A helical surface that mixes oily side chains with charged ones poses an awkward chemical problem: a partner has to cover the hydrocarbon without stranding the charges away from water. The site on the Derepression protein of Salmonella enterica was of this kind, and its partner here was a 70-residue minibinder.

Target sequence: MANRKPRHTHADAQRIHTHTEIDRRLFRAERLVRCMYFEAISDSSPVAELCMSSVLSYLADDLRDLRKLTEKSRQ

Starting binder: MSKVSKALFEVKLSGLNHLMADGSNEKELEKHVISAIKKVSKKYGLSEKELKEVFRKSSAFEGADLDQNN

Here is the predicted structure of the unmutated complex.
């Protein structure tokens, strides 16, 4: 199809918003995992001891929502 | 825990809470961490430069531009 829709149609704007939200959730999930990994391998980290379960619970929910978002973006 | 270690813990915790509350991008995270370093260093009577360097070495937010001047 040689005639791509203009980037600013309503459908394109929603697709851009969805991709932006996917990028945001990917960014924070990566940073959270990386932060907690370095804390976990550190000796006696209070961040790892006090925050691990809360961060993992958040990550599990966030990644589930991210998976749903990527499935919607394929429709 | 030493004064520096307590300050580092508070900055790290502030960064983690920001990530979980706001769904940041890299720029917003950098701004938040810079602000946290200012507040925490004042709280503990520490040099911002010293706390920033200790935080950078912790690897928690490796690559963040902590020299960003707002």
């Amino acid at each position: 199809m040689a005639n791509r829709k203009p980037r600013h149609t309503h459908a394109d704007a929603q697709r851009i918003h969805t991709h932006t939200e996917i990028d945001r959730r990917l960014f924070r999930a990566e940073r959270l995992v990386r932060c907690m990994y370095f804390e976990a391998i550190s000796d006696s980290s209070p961040v790892a001891e006090l925050c691990m379960s809360s961060v993992l619970s958040y990550l599990a929910d966030d990644l589930r929502d991210l998976r749903k978002l990527t499935e919607k973006s394929r429709q | 825990m030493s004064k520096v270690s307590k300050a580092l813990f508070e900055v790290k915790l502030s960064g983690l809470n920001h990530l979980m509350a706001d769904g940041s991008n890299e720029k917003e995270l950098e701004k938040h961490v810079i602000s946290a370093i200012k507040k925490v260093s004042k709280k503990y009577g520490l040099s911002e430069k010293e706390l920033k360097e200790v935080f950078r070495k912790s690897s928690a937010f490796e690559g963040a531009d902590l020299d960003q001047n707002n």

Every structure and every verdict on binding was a computed prediction, not a measurement. Each round made substitutions in the template, the best binder so far, and was judged against it.

In round 1, A to L at position 64 came out far ahead in the prediction. The alanine, in a binder loop, had made no steady contact, whereas leucine lay against target R31. Binder E62 also gained a backbone hydrogen bond to R31 and a salt bridge with target R34. Arginine has a hydrocarbon stem beneath its charge, which the longer leucine plausibly covered. This variant became the template.

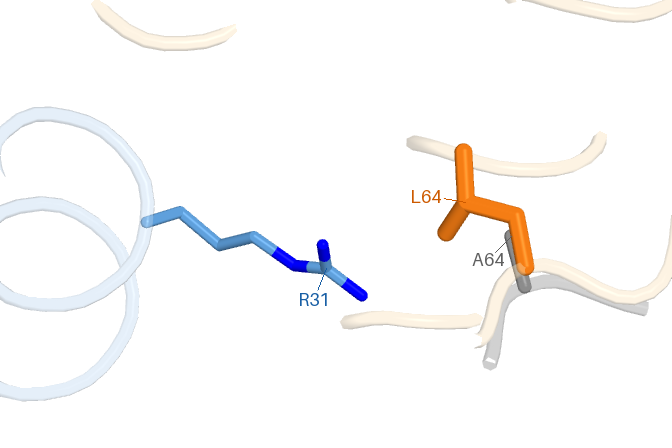
A to L at position 64 beside target R31, with the old side chain gray, the new one orange and target residues blue. Here and below, any dashes link polar atoms that lie close in one sampled model; only those that persist from model to model count as bonds in the text.

Round 2, E to L at position 62, was computed to be unfavorable. Leucine preserved this loop position's backbone hydrogen bond to target R31 and its contact with target F38, but gave up R34. The lost salt bridge was the likely cost.

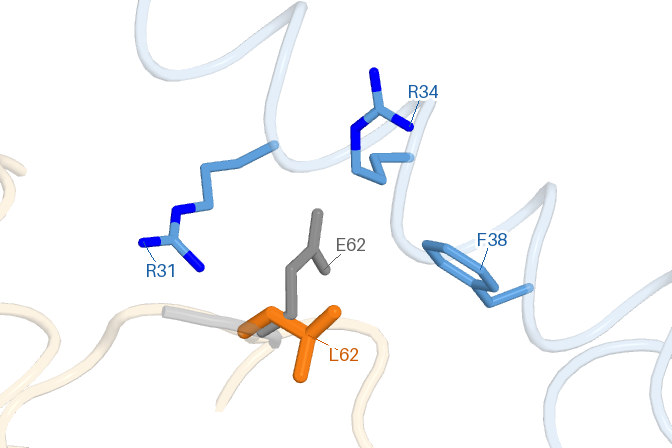
E to L at position 62, with target R31, R34 and F38.

Round 3 combined F to Q at position 9 with L to M at position 64 and gave a much poorer predicted binder. In the first helix, phenylalanine had covered target P46 and V47, while glutamine reached only P46. Methionine lost leucine's hold on target R31. A polar amide seemed ill suited to a nonpolar patch, but either substitution could have been responsible.

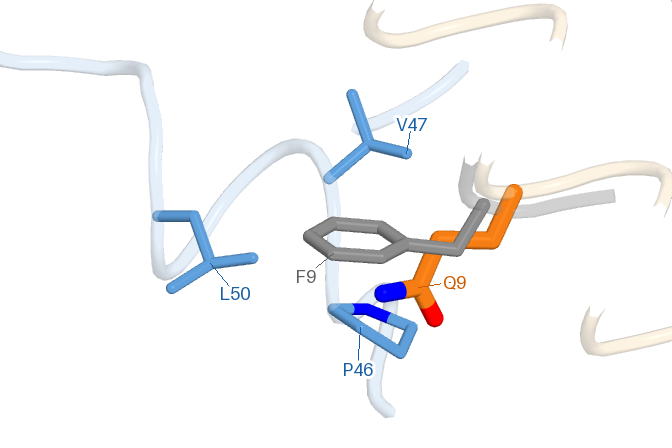
F to Q at position 9, with target P46, V47 and L50.

In round 4, M to G at position 20 and L to D at position 29 fell far behind in the prediction. Methionine had rested on target L32, V55 and Y58, and leucine, in the second helix, on target F27 and R31. The variant could not be placed reliably, perhaps because both helices had lost hydrophobic support.

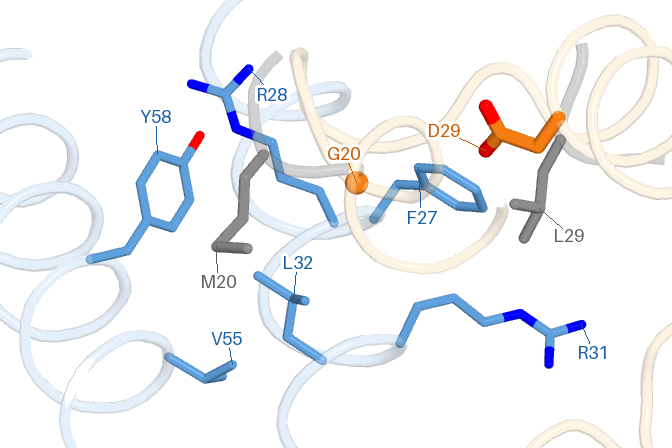
M to G at position 20 and L to D at position 29, overlaid on the template's pose near target F27, R31, L32, V55 and Y58.

Round 5 brought L to I at position 16, M to V at position 20 and G to Y at position 63, together expected to reduce affinity greatly. Position 16, in the first helix, went from firm contact with target C35 and M36 to glancing contacts only. The shorter valine no longer reached target V55, and tyrosine, like glycine, merely grazed target R31. Looser packing was a reasonable explanation, though the effects could not be separated.

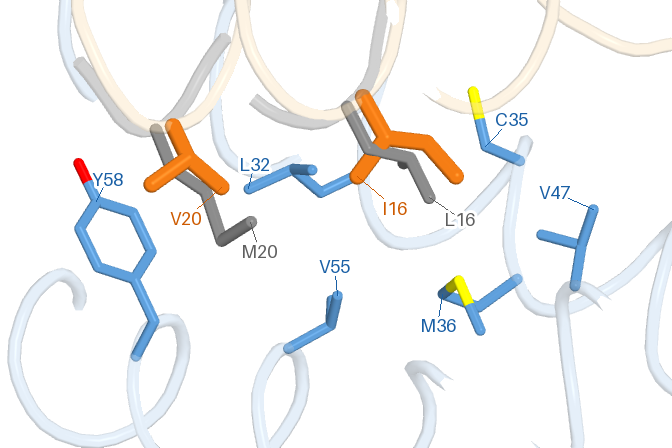
M to V at position 20 and L to I at position 16, with target L32, C35, M36, V55 and Y58.

Round 6, L to A at position 29, was computed to be strongly unfavorable. Leucine had spanned target F27 and R31, but alanine only brushed F27, and binder E26 lost its salt bridge with R31. The larger side chain apparently covered the aromatic ring and may also have steadied the arginine for pairing.

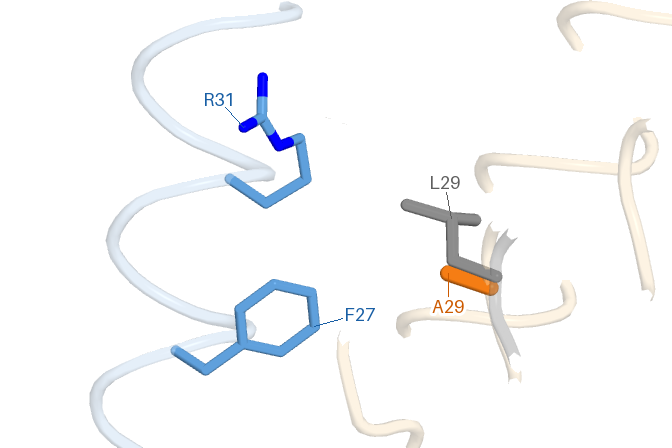
L to A at position 29, with target F27 and R31.

In round 7, L to I at position 16 and D to G at position 22 produced a better predicted binder. Isoleucine kept target M36 but released C35, and binder L13 gained target L50. Loop position 22 stayed peripheral, its faint contact shifting from target R24 to R28. Glycine may have eased the turn between the helices, but the contacts did not clearly explain the gain. Both substitutions entered the template.

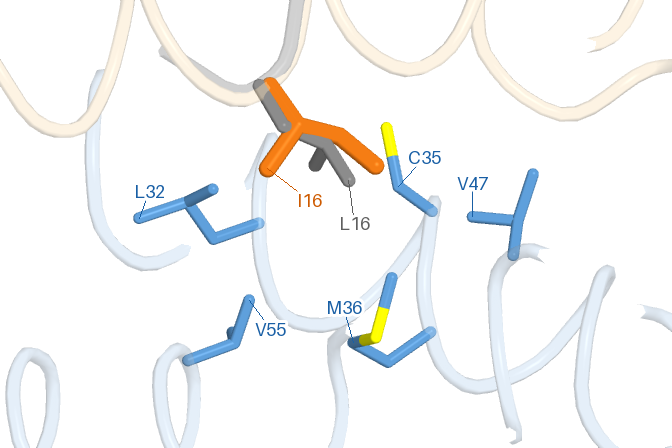
L to I at position 16, with target L32, C35, M36, V47 and V55.

Round 8, G to Q at position 63, came out behind in the prediction. Glycine had skimmed target R31, and glutamine found no lasting partner. The loop possibly needed the backbone freedom of glycine.

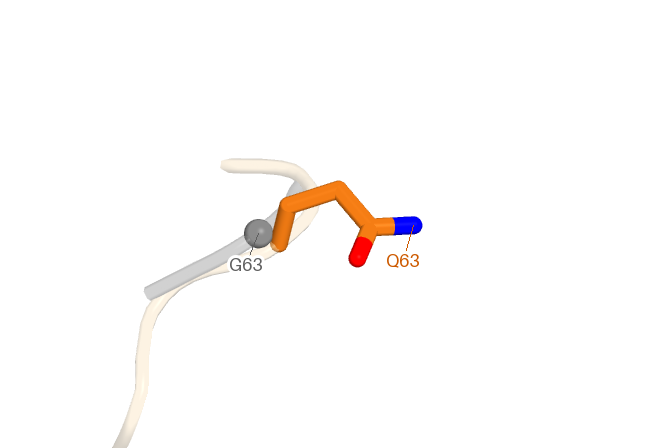
G to Q at position 63, with no target residue near enough to be drawn.

In round 9, F to Y at position 61 was expected to reduce affinity sharply. Both rings met target C35, but contacts shifted elsewhere: binder L64 left target R31, and binder L19 left target F27. Accommodating the added hydroxyl may have displaced the loop, and new contacts from binder A60 evidently did not compensate.

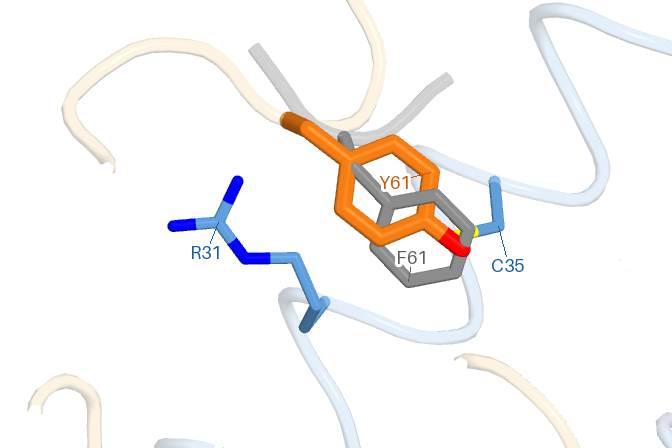
F to Y at position 61, with target R31 and C35.

Round 10 joined F to A at position 9, N to D at position 25 and F to R at position 61, yielding a poorer predicted binder. Alanine scarcely reached the target patch of P46, V47 and L50, arginine traded target C35 for F38, and position 25 remained at the edge of target F27. Removing both aromatic rings probably left less nonpolar surface buried.

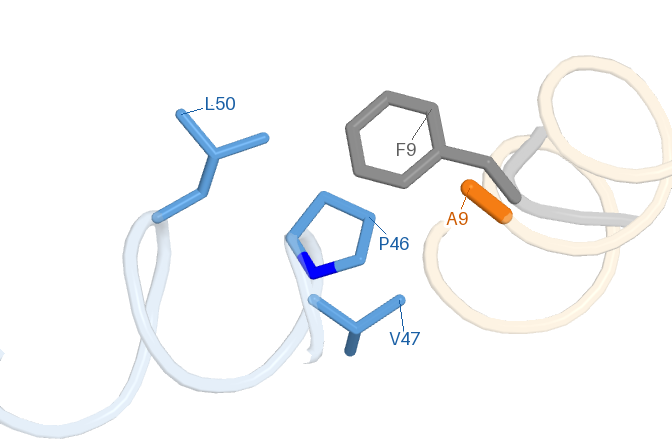
F to A at position 9, with target P46, V47 and L50.

In round 11, F to I at position 9, G to A at position 23 and S to D at position 24 were computed to be favorable. Isoleucine retained target P46 and V47, though not L50. In the loop, alanine gained a backbone hydrogen bond to target R28, and aspartate added a salt bridge with target R24, which serine had simply leaned against. These polar links plausibly helped, although no substitution was tested alone. All three were carried into the template.

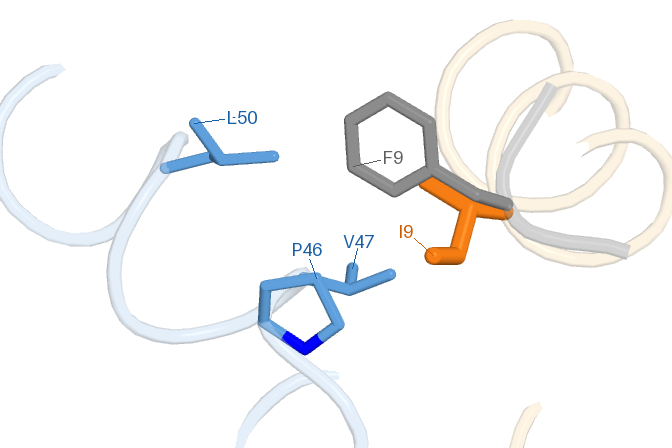
F to I at position 9, with target P46, V47 and L50.

Round 12, L to E at position 19 with S to V at position 59, came out far behind in the prediction. From the first helix, leucine had nestled among target F27, R28, R31 and L32, whereas glutamate kept only R31 and L32. Valine, like serine, touched target F38. Despite its flanking arginines, the pocket appeared to prefer hydrocarbon to a carboxylate, which is costly to strip of water.

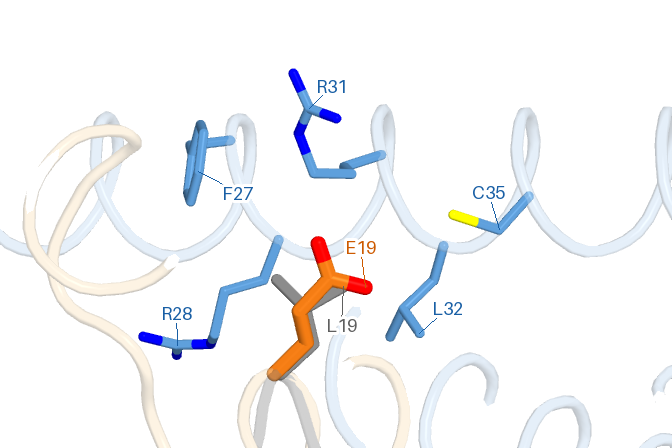
L to E at position 19, with target F27, R28, R31 and L32.

In round 13, I to M at position 16 and L to E at position 19 made a much poorer predicted binder. Isoleucine had met target C35 and C51, and leucine had filled the pocket by target F27, but the variant had no dependable modeled placement. The recurrence of glutamate cast suspicion on it without clearing methionine.

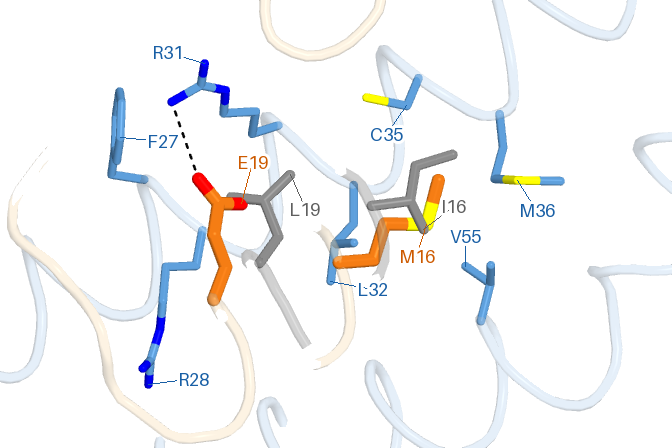
I to M at position 16 and L to E at position 19, with target F27, R28, R31, L32, C35 and M36.

Round 14, L to W at position 19, was computed to be highly unfavorable. Tryptophan kept target R31 and L32 but lost F27 and R28, while binder L29 lost its packing and binder A23 its hydrogen bond. Nonpolar character alone seemed insufficient, since the bulky indole probably pushed its neighbors off the target.

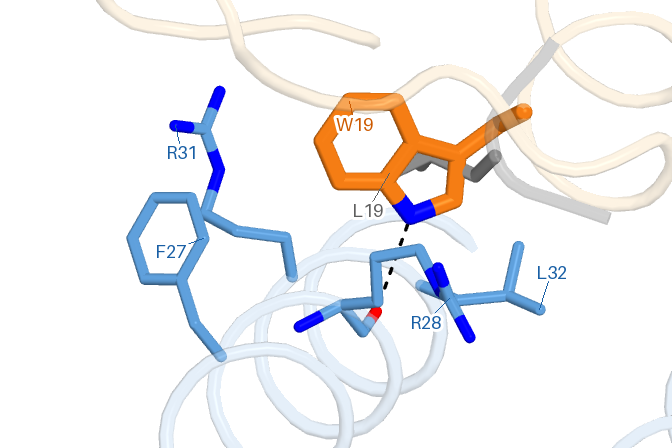
L to W at position 19, with target F27, R28, R31 and L32.

In round 15, A to F at position 60 and G to Y at position 63 were expected to reduce affinity. Neither ring found a new partner: position 60 still met target C35 and E39, and position 63 still grazed target R31. Binder D24 also lost its salt bridge with target R24, suggesting that the added bulk had shifted the fit.

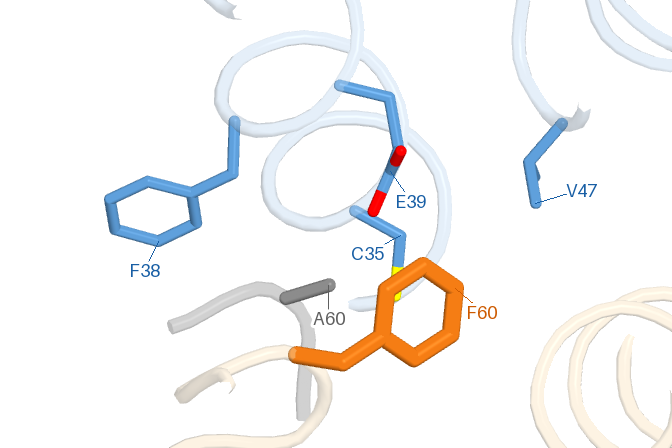
A to F at position 60, with target C35, F38, E39 and V47.

Round 16, I to L at position 16 with G to D at position 63, came out behind in the prediction. Leucine exchanged target C51 for M36. Aspartate formed salt bridges with target R31 and R34, which glycine could not, but binder E62 lost its backbone hydrogen bond to R31. The new ion pairs apparently did not repay the accompanying rearrangements.

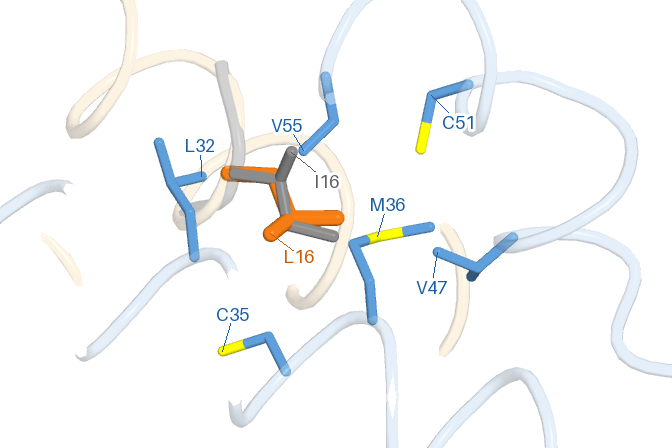
I to L at position 16, with target L32, C35, M36 and C51.

The best design overall was the template from round 11, a far better predicted binder than the start, with a confidently modeled interface. It differed from the start in carrying I9, I16, G22, A23, D24 and L64.

Final binder: MSKVSKALIEVKLSGINHLMAGADNEKELEKHVISAIKKVSKKYGLSEKELKEVFRKSSAFEGLDLDQNN

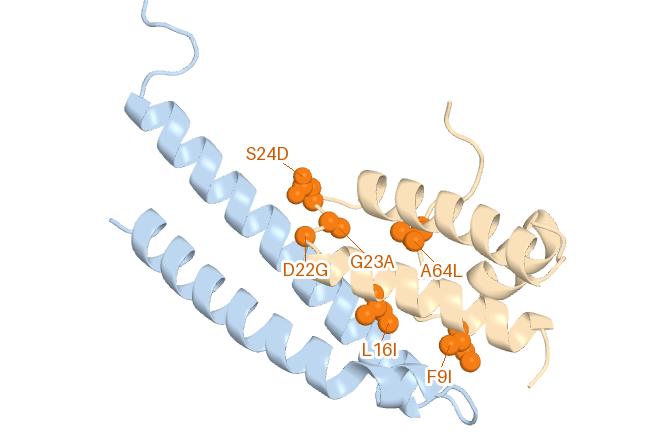
The whole final complex, with the target pale blue, the binder pale orange and side chains that differ from the start as orange spheres.

The predictions favored a binder with closely fitted nonpolar side chains on its helices: I9 on target P46 and V47, I16 on C35 and C51, L19 between F27 and L32, M20 against V55 and Y58, and L29 across F27 and R31. Single substitutions most directly supported leucine at binder positions 19, 29 and 64, phenylalanine at 61, glutamate at 62 and glycine at 63. Around these, the favored model paired binder K12, D24 and E26 with target E39, R24 and R31, respectively. The predictions argued against shrinking position 29, crowding position 19, adding a hydroxyl at 61 or replacing G63. Less certainly, because the evidence came from combined substitutions, they also disfavored a shorter side chain at 20 and polar groups at 9, 19 or 29.